# A minibinder on the surface of an acyl-CoA thioesterase

The binder covered a mostly helical surface of an acyl-CoA thioesterase from Flavobacteriaceae. The site ran from a charged patch with an exposed tyrosine, across a histidine-rich helix, to a largely nonpolar patch beside a strand. All structures and outcomes here came from a prediction model, and real binding may differ.

Target sequence: MEKFSIELSVRNYELDVQGIVNNSVYQNYLEHARHQFLHHHGVDFVEFAQNNILLVVKNIEINFKNSLISRDLFKVEVSAEKEGNLKVIFHQDIIRLSDNKLIVSAKVTGVAVKNGRPVAPDSIPQIAKLFTTVVTE

Starting binder, a helical design of 84 residues: SKKEEEKKRLVEEFKKKQFEEFDKETKKLPGFAKKVKKEFEKELDKKIKKVEKYGDNLKEDFEDVSKEGFVYSFIQRALNKLNQ

In silico complex, binder last:
């Protein structure tokens, strides 16, 4: 199964005084990848807002396994699954490309809101597409 | 100095481009845009200061900030906050 991913490189302004990526920056990498993933599947948040639809993040869990340094190349993987009737779970890993080492493992919990009320994510076609499995035989 | 002038010019050009992109991306939500524009400027200024202080090449770093979707990411977060 191929997961959605984007490739990024570490920027020097993202480093702390010790020369490693600041922990808050990993959240930015995860967020950017989620936005690209959603956009790839047809989720345009401005268009959604015009139709009174939002995907609201309720919880973020981030496990920091290793550090990135200046000019490291890495990918951010994103997949989504439905949890219960109302939750979308994003699973995300940050993997350094030079040695395939796991840098970050994250779980992000979202809720779809339509007209101010939580709705089943499957009721919104563009969000339902996020749960599409790889083609099976 | 000429180096300081060039730095100031690059900052002004980047800031102008980010506001143009913000206006473009929010033109269909003008009430939202008006509500969050000051916070957008605040976040943009904070990013610029970090790039100026810690960056390698100001022009390349600003181009990378744009390419990685600074404006789009701000809009997403602001929409989420207003709904809560």
């Amino acid at each position: 199964m191929e997961k959605f991913s984007i490739e990024l490189s570490v920027r020097n302004y993202e480093l702390d005084v010790q020369g490693i990526v600041n922990n808050s920056v990993y959240q930015n990498y995860l967020e950017h990848a989620r936005h690209q993933f959603l956009h790839h599947h047809g989720v345009d948040f401005v268009e959604f807002a015009q139709n009174n639809i939002l995907l609201v993040v309720k919880n973020i869990e981030i496990n920091f396994k290793n550090s990135l340094i200046s000019r490291d190349l890495f990918k951010v993987e994103v997949s989504a699954e439905k949890e219960g009737n109302l939750k979308v779970i994003f699973h995300q890993d940050i993997i350094r490309l030079s040695d395939n080492k796991l840098i970050v493992s994250a779980k992000v919990t979202g809720v779809a809101v339509k007209n101010g009320r939580p709705v089943a994510p499957d009721s919104i076609p563009q969000i339902a597409k996020l749960f599409t499995t790889v083609v099976t035989e | 100095s000429k180096k300081e002038e060039e730095k100031k010019r690059l900052v002004e050009e980047f800031k102008k481009k980010q506001f143009e992109e913000f206006d473009k991306e929010t033109k269909k939500l003008p009430g939202f845009a008006k509500k969050v524009k000051k916070e957008f400027e605040k976040e943009l200024d904070k990013k610029i200061k970090k790039v100026e202080k810690y960056g390698d090449n100001l022009k390349e770093d600003f181009e990378d900030v744009s390419k990685e979707g600074f404006v789009y990411s701000f809009i997403q977060r602001a929409l989420n906050k207003l709904n809560q």

Each variant was made from the best design so far and compared with it. All swaps were in the binder.

## Helix 4 and the loop after helix 1

The first variant was Y72E, in helix 4, where the tyrosine lay against the target's H35 and F45. The swap was predicted to be harmless and was not kept. The glutamate only grazed the target's H35, Q36 and F45, suggesting that the ring had contributed little.

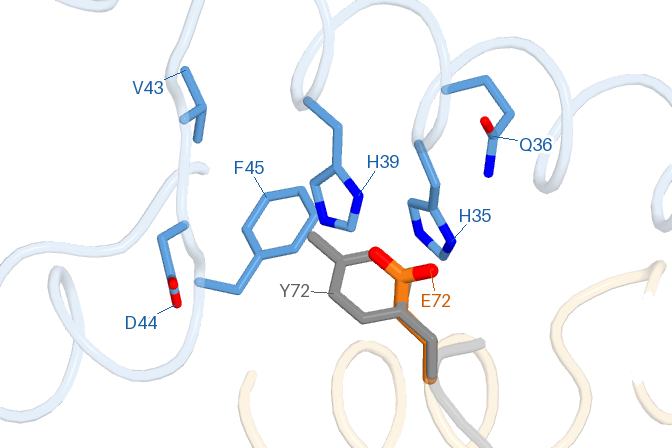
Y72E near the target's H35, Q36, H39 and F45, with the old side chain gray, the new one orange and target residues blue. Each close-up shows one of several predicted models, with close polar atoms joined by dashes; a bond that most other predictions lack is treated as absent in the text.

In L29M+D64E, the loop leucine had touched the target's V46 and Q50, and the aspartate in helix 3 had formed a salt bridge with target R11. By the model, binding was about as likely as before, so the starting design stayed. Both swaps preserved side-chain character, which may explain the tolerance, although the binder's placement was uncertain.

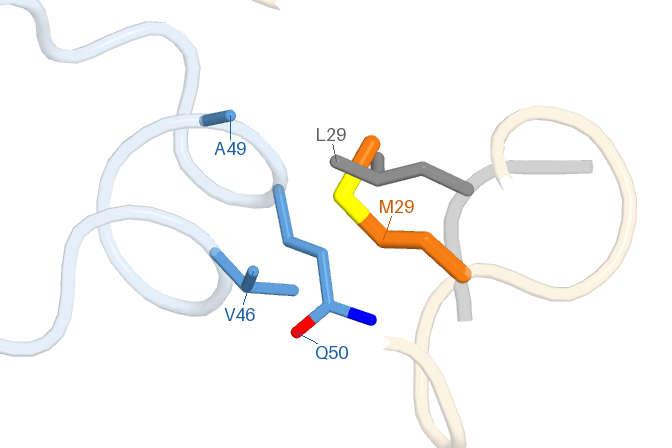
L29M with the target's V46, A49 and Q50.

L29E+N83D changed the same leucine and an asparagine in helix 4 that rested on target L54. This variant was less likely to bind, by the model, and had no reliable placement. Both swaps put acids beside nonpolar target residues, where shedding water is costly, so either could have been responsible.

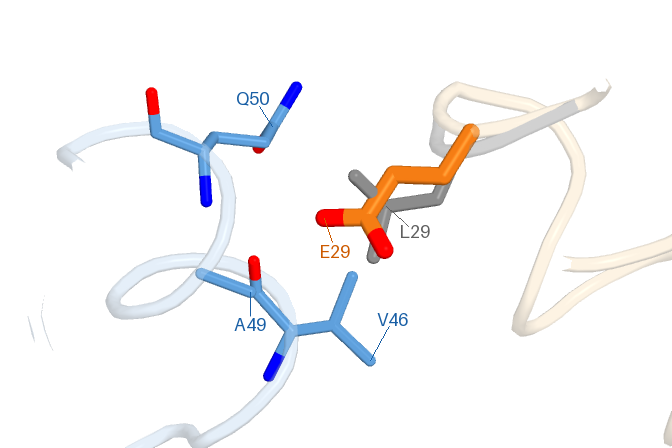
L29E beside the target's V46, A49 and Q50, with the variant laid onto the earlier design's pose.

Q76L+L79K altered helix 4, where Q76 had contacted the target's H35 and F45, and L79 its F45 and A49. The pair was predicted to be harmful, and the model could not settle on a pose. Lysine may have suited the nonpolar patch poorly, or leucine the polar H35.

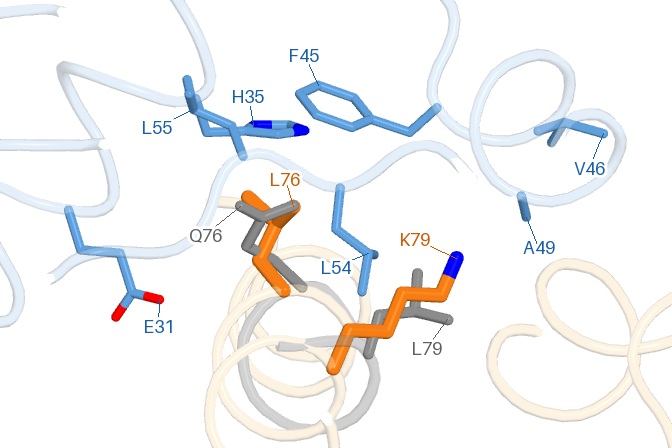
Q76L+L79K among the target's E31, H35, F45, A49 and L54.

K28S+D61M replaced a loop lysine that leaned on target Q50 and a helix 3 aspartate next to target Y13. The model rated binding less likely. With the pose uncertain and separate patches changed together, the cause remained unclear.

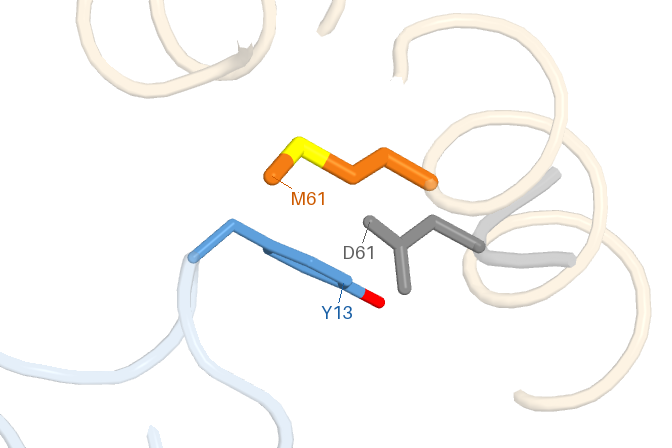
D61M next to the target's Y13.

## The edges of the interface

Q84M changed the binder's terminal residue, which had no consistent contact with the target. It was predicted to be harmless and was set aside. Methionine found no lasting partner either, which probably explained the indifference.

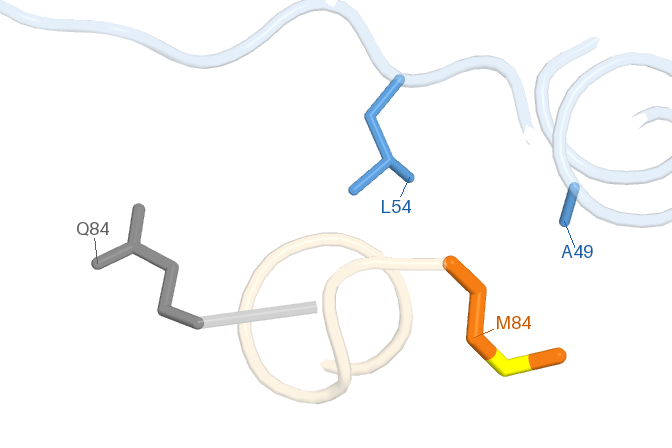
Q84M near the target's A49 and L54, with the old binder laid onto the new pose.

In helix 1, E25S shortened a glutamate that only brushed target V46. The predicted chance of binding hardly moved, and the swap was not retained. The pose was doubtful, but the glutamate probably had little contact to lose.

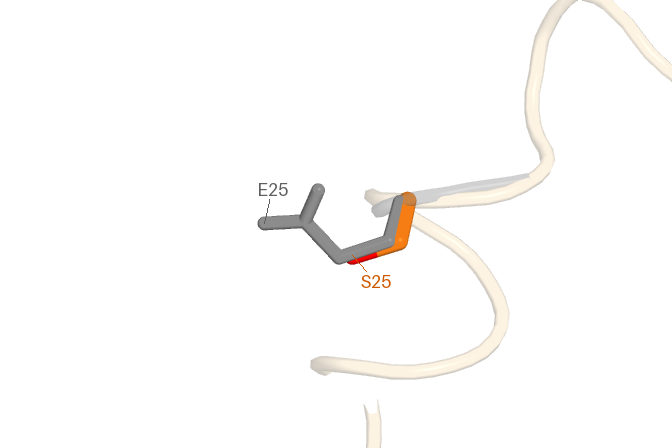
E25S laid onto the earlier design's pose, with no target residue close enough to be drawn.

D56S changed a loop aspartate that hydrogen-bonded to target N12 and formed a salt bridge with target R71. This was predicted to be harmless, leaving the starting design in place. Serine kept the contact and hydrogen bond with N12, so the lost salt bridge appeared dispensable.

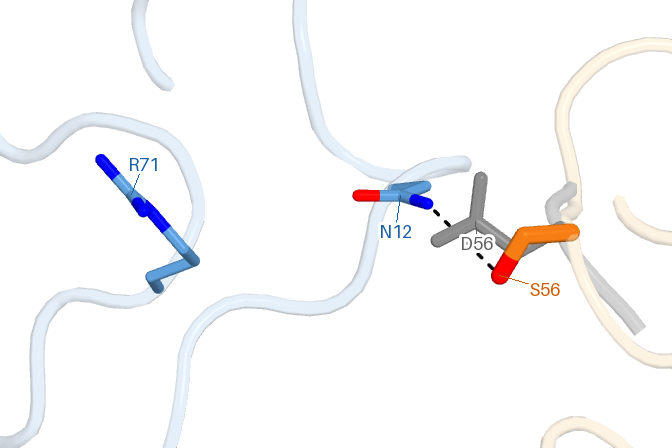
D56S with the target's N12 and R71.

## Facing H35 and Q50

Y72E+Q76S replaced both helix 4 residues that lay against the target's H35 and F45. The combination was predicted to be helpful and became the best design so far. Binder E72 touched H35 and hydrogen-bonded to target H39, while binder S76 hydrogen-bonded to H35 and still met F45. The binder's L29 also reached target A49, and its N83 reached target V56.

Smaller polar side chains may have let the helix sit closer and pair with the histidines. Since Y72E alone had been neutral, Q76S seemed to make the difference, though it may have needed E72 beside it.

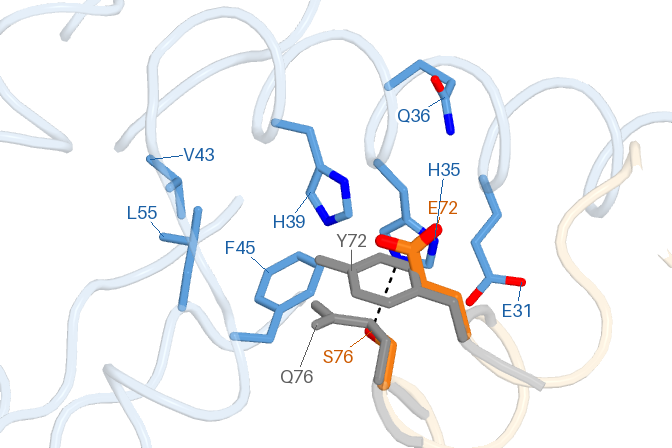
Y72E+Q76S with the target's E31, H35, H39 and F45.

K28R+L29N came next. K28 lay against target Q50, with a backbone hydrogen bond between them, and L29 covered the target's V46, A49 and Q50. By the model, the variant was less likely to bind, and its pose was unresolved. Arginine kept the charge, making the loss of nonpolar contact at 29 a plausible but unproven cause.

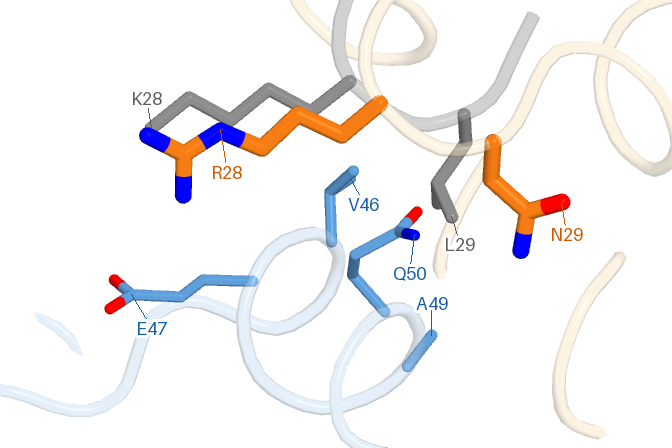
K28R+L29N facing the target's V46, E47, A49 and Q50.

K28T+L29N changed the same loop residues facing the target's V46, A49 and Q50. It was predicted to be very harmful, again without a trustworthy pose. Only residue 28 differed from the preceding variant, so alongside N29, short threonine seemed a poorer substitute for lysine than long, charged arginine.

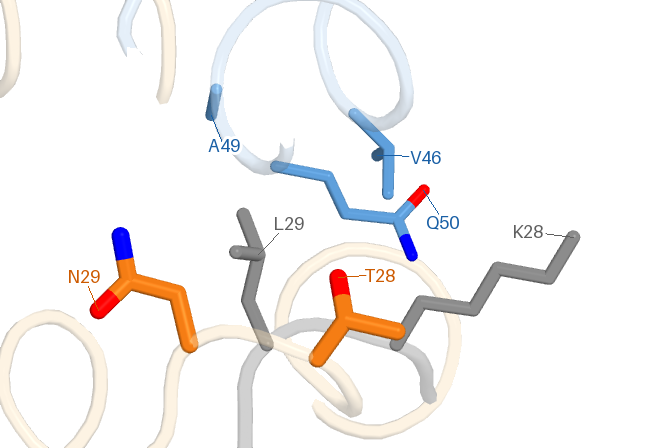
K28T+L29N facing the target's V46, A49 and Q50.

V51A+S76D trimmed a helix 2 valine that touched target Y13 and replaced the serine bonded to target H35. The model found binding far less likely and could not place the binder reliably. Alanine may have left Y13 less covered, or aspartate may have been unwelcome near the target's acidic E31 and nonpolar F45.

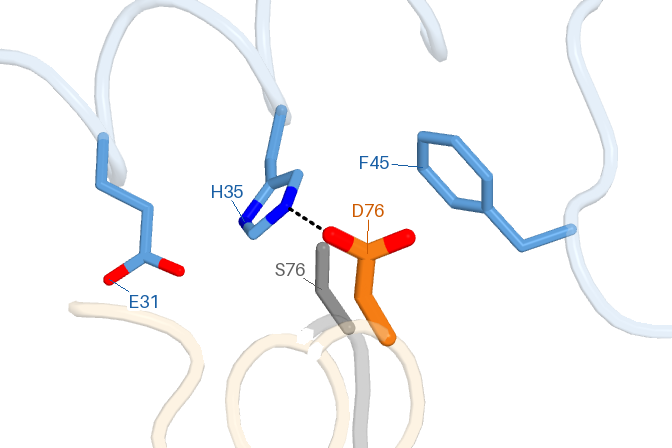
S76D among the target's E31, H35 and F45.

## The rim near V46 and the C terminus

E25Y revisited the glutamate that skimmed target V46. The swap was predicted to be helpful and was carried forward. Tyrosine settled against V46, although binder D64 lost its salt bridge with target R11. The broad ring probably covered nonpolar surface that neither glutamate nor serine could.

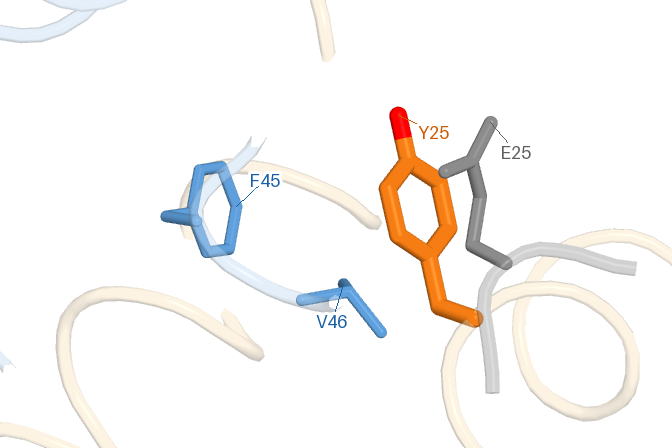
E25Y beside the target's F45 and V46.

Q84N shortened the terminal glutamine, which by then lightly touched the target's V56 and V57. Binding was no more or less likely, by the model, and the swap was dropped. Asparagine hydrogen-bonded to target K58, but such a bond at an exposed chain end probably offered little over water.

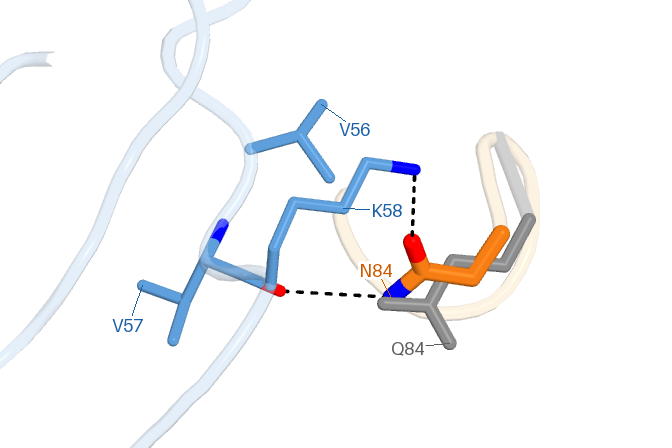
Q84N with the target's V56, V57 and K58.

## Around R11, H32 and E31

G69A added a methyl group between helices 3 and 4, where glycine was just within reach of target H32. It was predicted to be harmful. Alanine touched H32 just as lightly, while binder E68 lost contact with target L8. The turn may have needed glycine's backbone freedom.

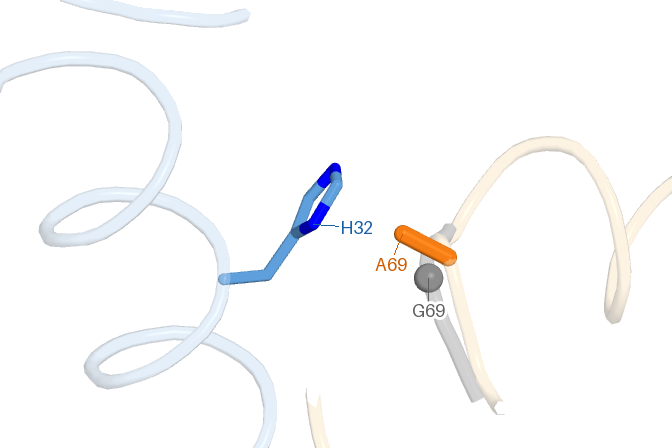
G69A next to the target's H32.

E68K reversed a charge at the end of helix 3. The glutamate had touched target L8, formed a salt bridge with target R11 and shared a backbone hydrogen bond with target H32, but it also sat near the target's negative E14. The variant was far more likely to bind, by the model, and became the best design so far.

Lysine kept the L8 and H32 contacts, lay against target Y29, hydrogen-bonded to the backbone of target S9 and formed a salt bridge with E14. The binder's D56, E60 and D61 gained salt bridges with R11, while its K50 left target Y13. The swap apparently turned repulsion into attraction and freed R11 for other partners.

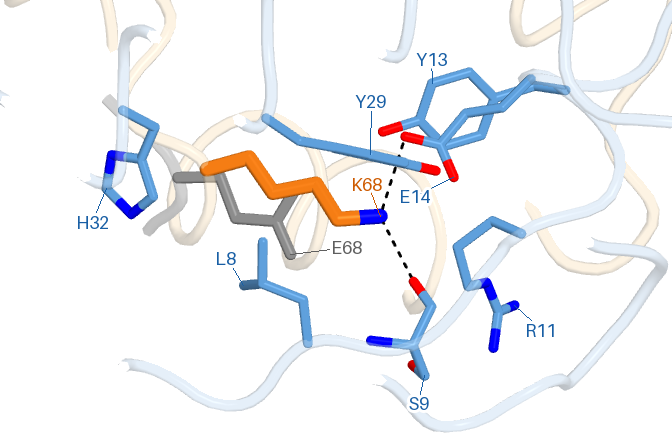
E68K among the target's L8, S9, R11, E14, Y29 and H32.

K28T+K68L replaced that new lysine, bound to target S9 and E14, and the loop lysine that met target V46 and Q50. Together the swaps were predicted to be harmful. Binder T28 hydrogen-bonded to Q50 but no longer reached V46. Binder L68 nestled against the target's L8, Y29 and H32 without the bonds to S9 and E14. Packing between binder D64 and target Y13, and between binder R77 and target E31, was also lost. Nonpolar contact may not have replaced the charge at 68, though K28T could have shared the blame.

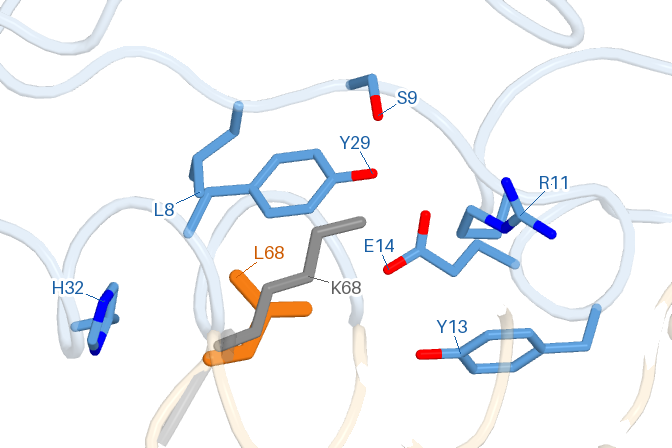
K68L among the target's L8, S9, E14, Y29 and H32.

K47S+R77N changed a helix 2 lysine that grazed target Y13 and a helix 4 arginine that formed a salt bridge with target E31. The pair was predicted to be harmless and was not adopted. Binder S47 made no persistent contact, N77 hydrogen-bonded to E31, and K50 returned to Y13. The hydrogen bond may have stood in for the salt bridge.

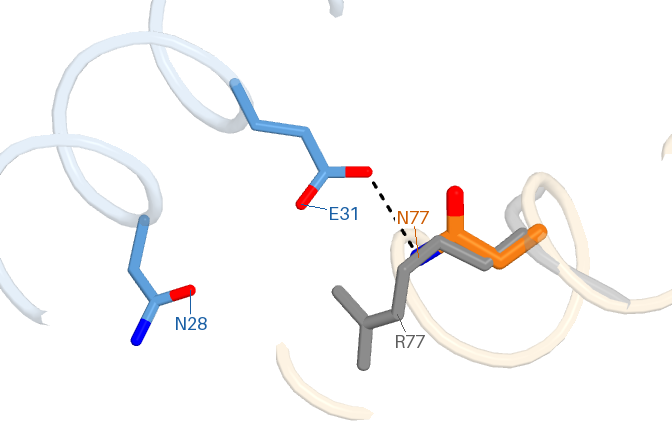
R77N with the target's N28 and E31.

## What the target's surface favored

The best design overall carried E25Y+E68K+Y72E+Q76S. By the model, it was far more likely to bind than the starting design, and its interface was predicted with confidence.

Final binder: SKKEEEKKRLVEEFKKKQFEEFDKYTKKLPGFAKKVKKEFEKELDKKIKKVEKYGDNLKEDFEDVSKKGFVESFISRALNKLNQ

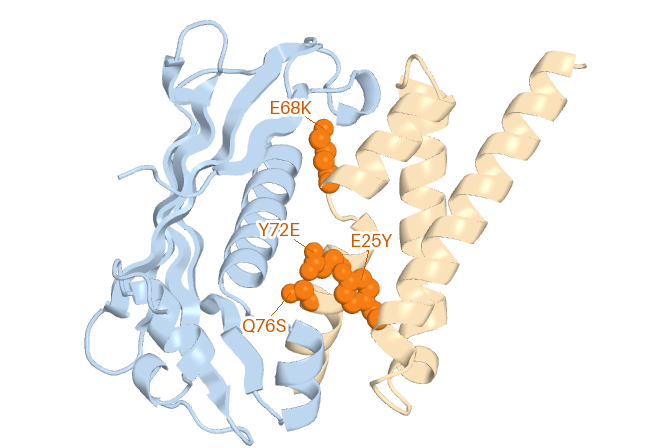
The final complex, with the target pale blue, the binder pale orange and the side chains that differ from the start as orange spheres.

At the charged patch, the predictions favored lysine at binder position 68, reaching the target's E14 and S9 backbone, while acids at 56, 60 and 61 met target R11. The binder's V51, Y54, D61, D64 and V65 surrounded target Y13. Along the histidine-rich helix, the model preferred serine at 76 together with glutamate at 72, hydrogen-bonding to target H35 and H39. On the nonpolar side, it favored tyrosine at 25 over target V46, with leucines retained at 29 and 79 and lysine at 28. Binder positions 47, 56, 77 and 84 tolerated the polar replacements tried.

The clearest features to avoid, by these predictions, were an acid at 68 beside target E14 and alanine in place of the binder's G69. Less certainly, because the evidence came from paired swaps, the model also disfavored polar or charged residues at 29 and 79, short side chains at 28, and leucine or aspartate at 76.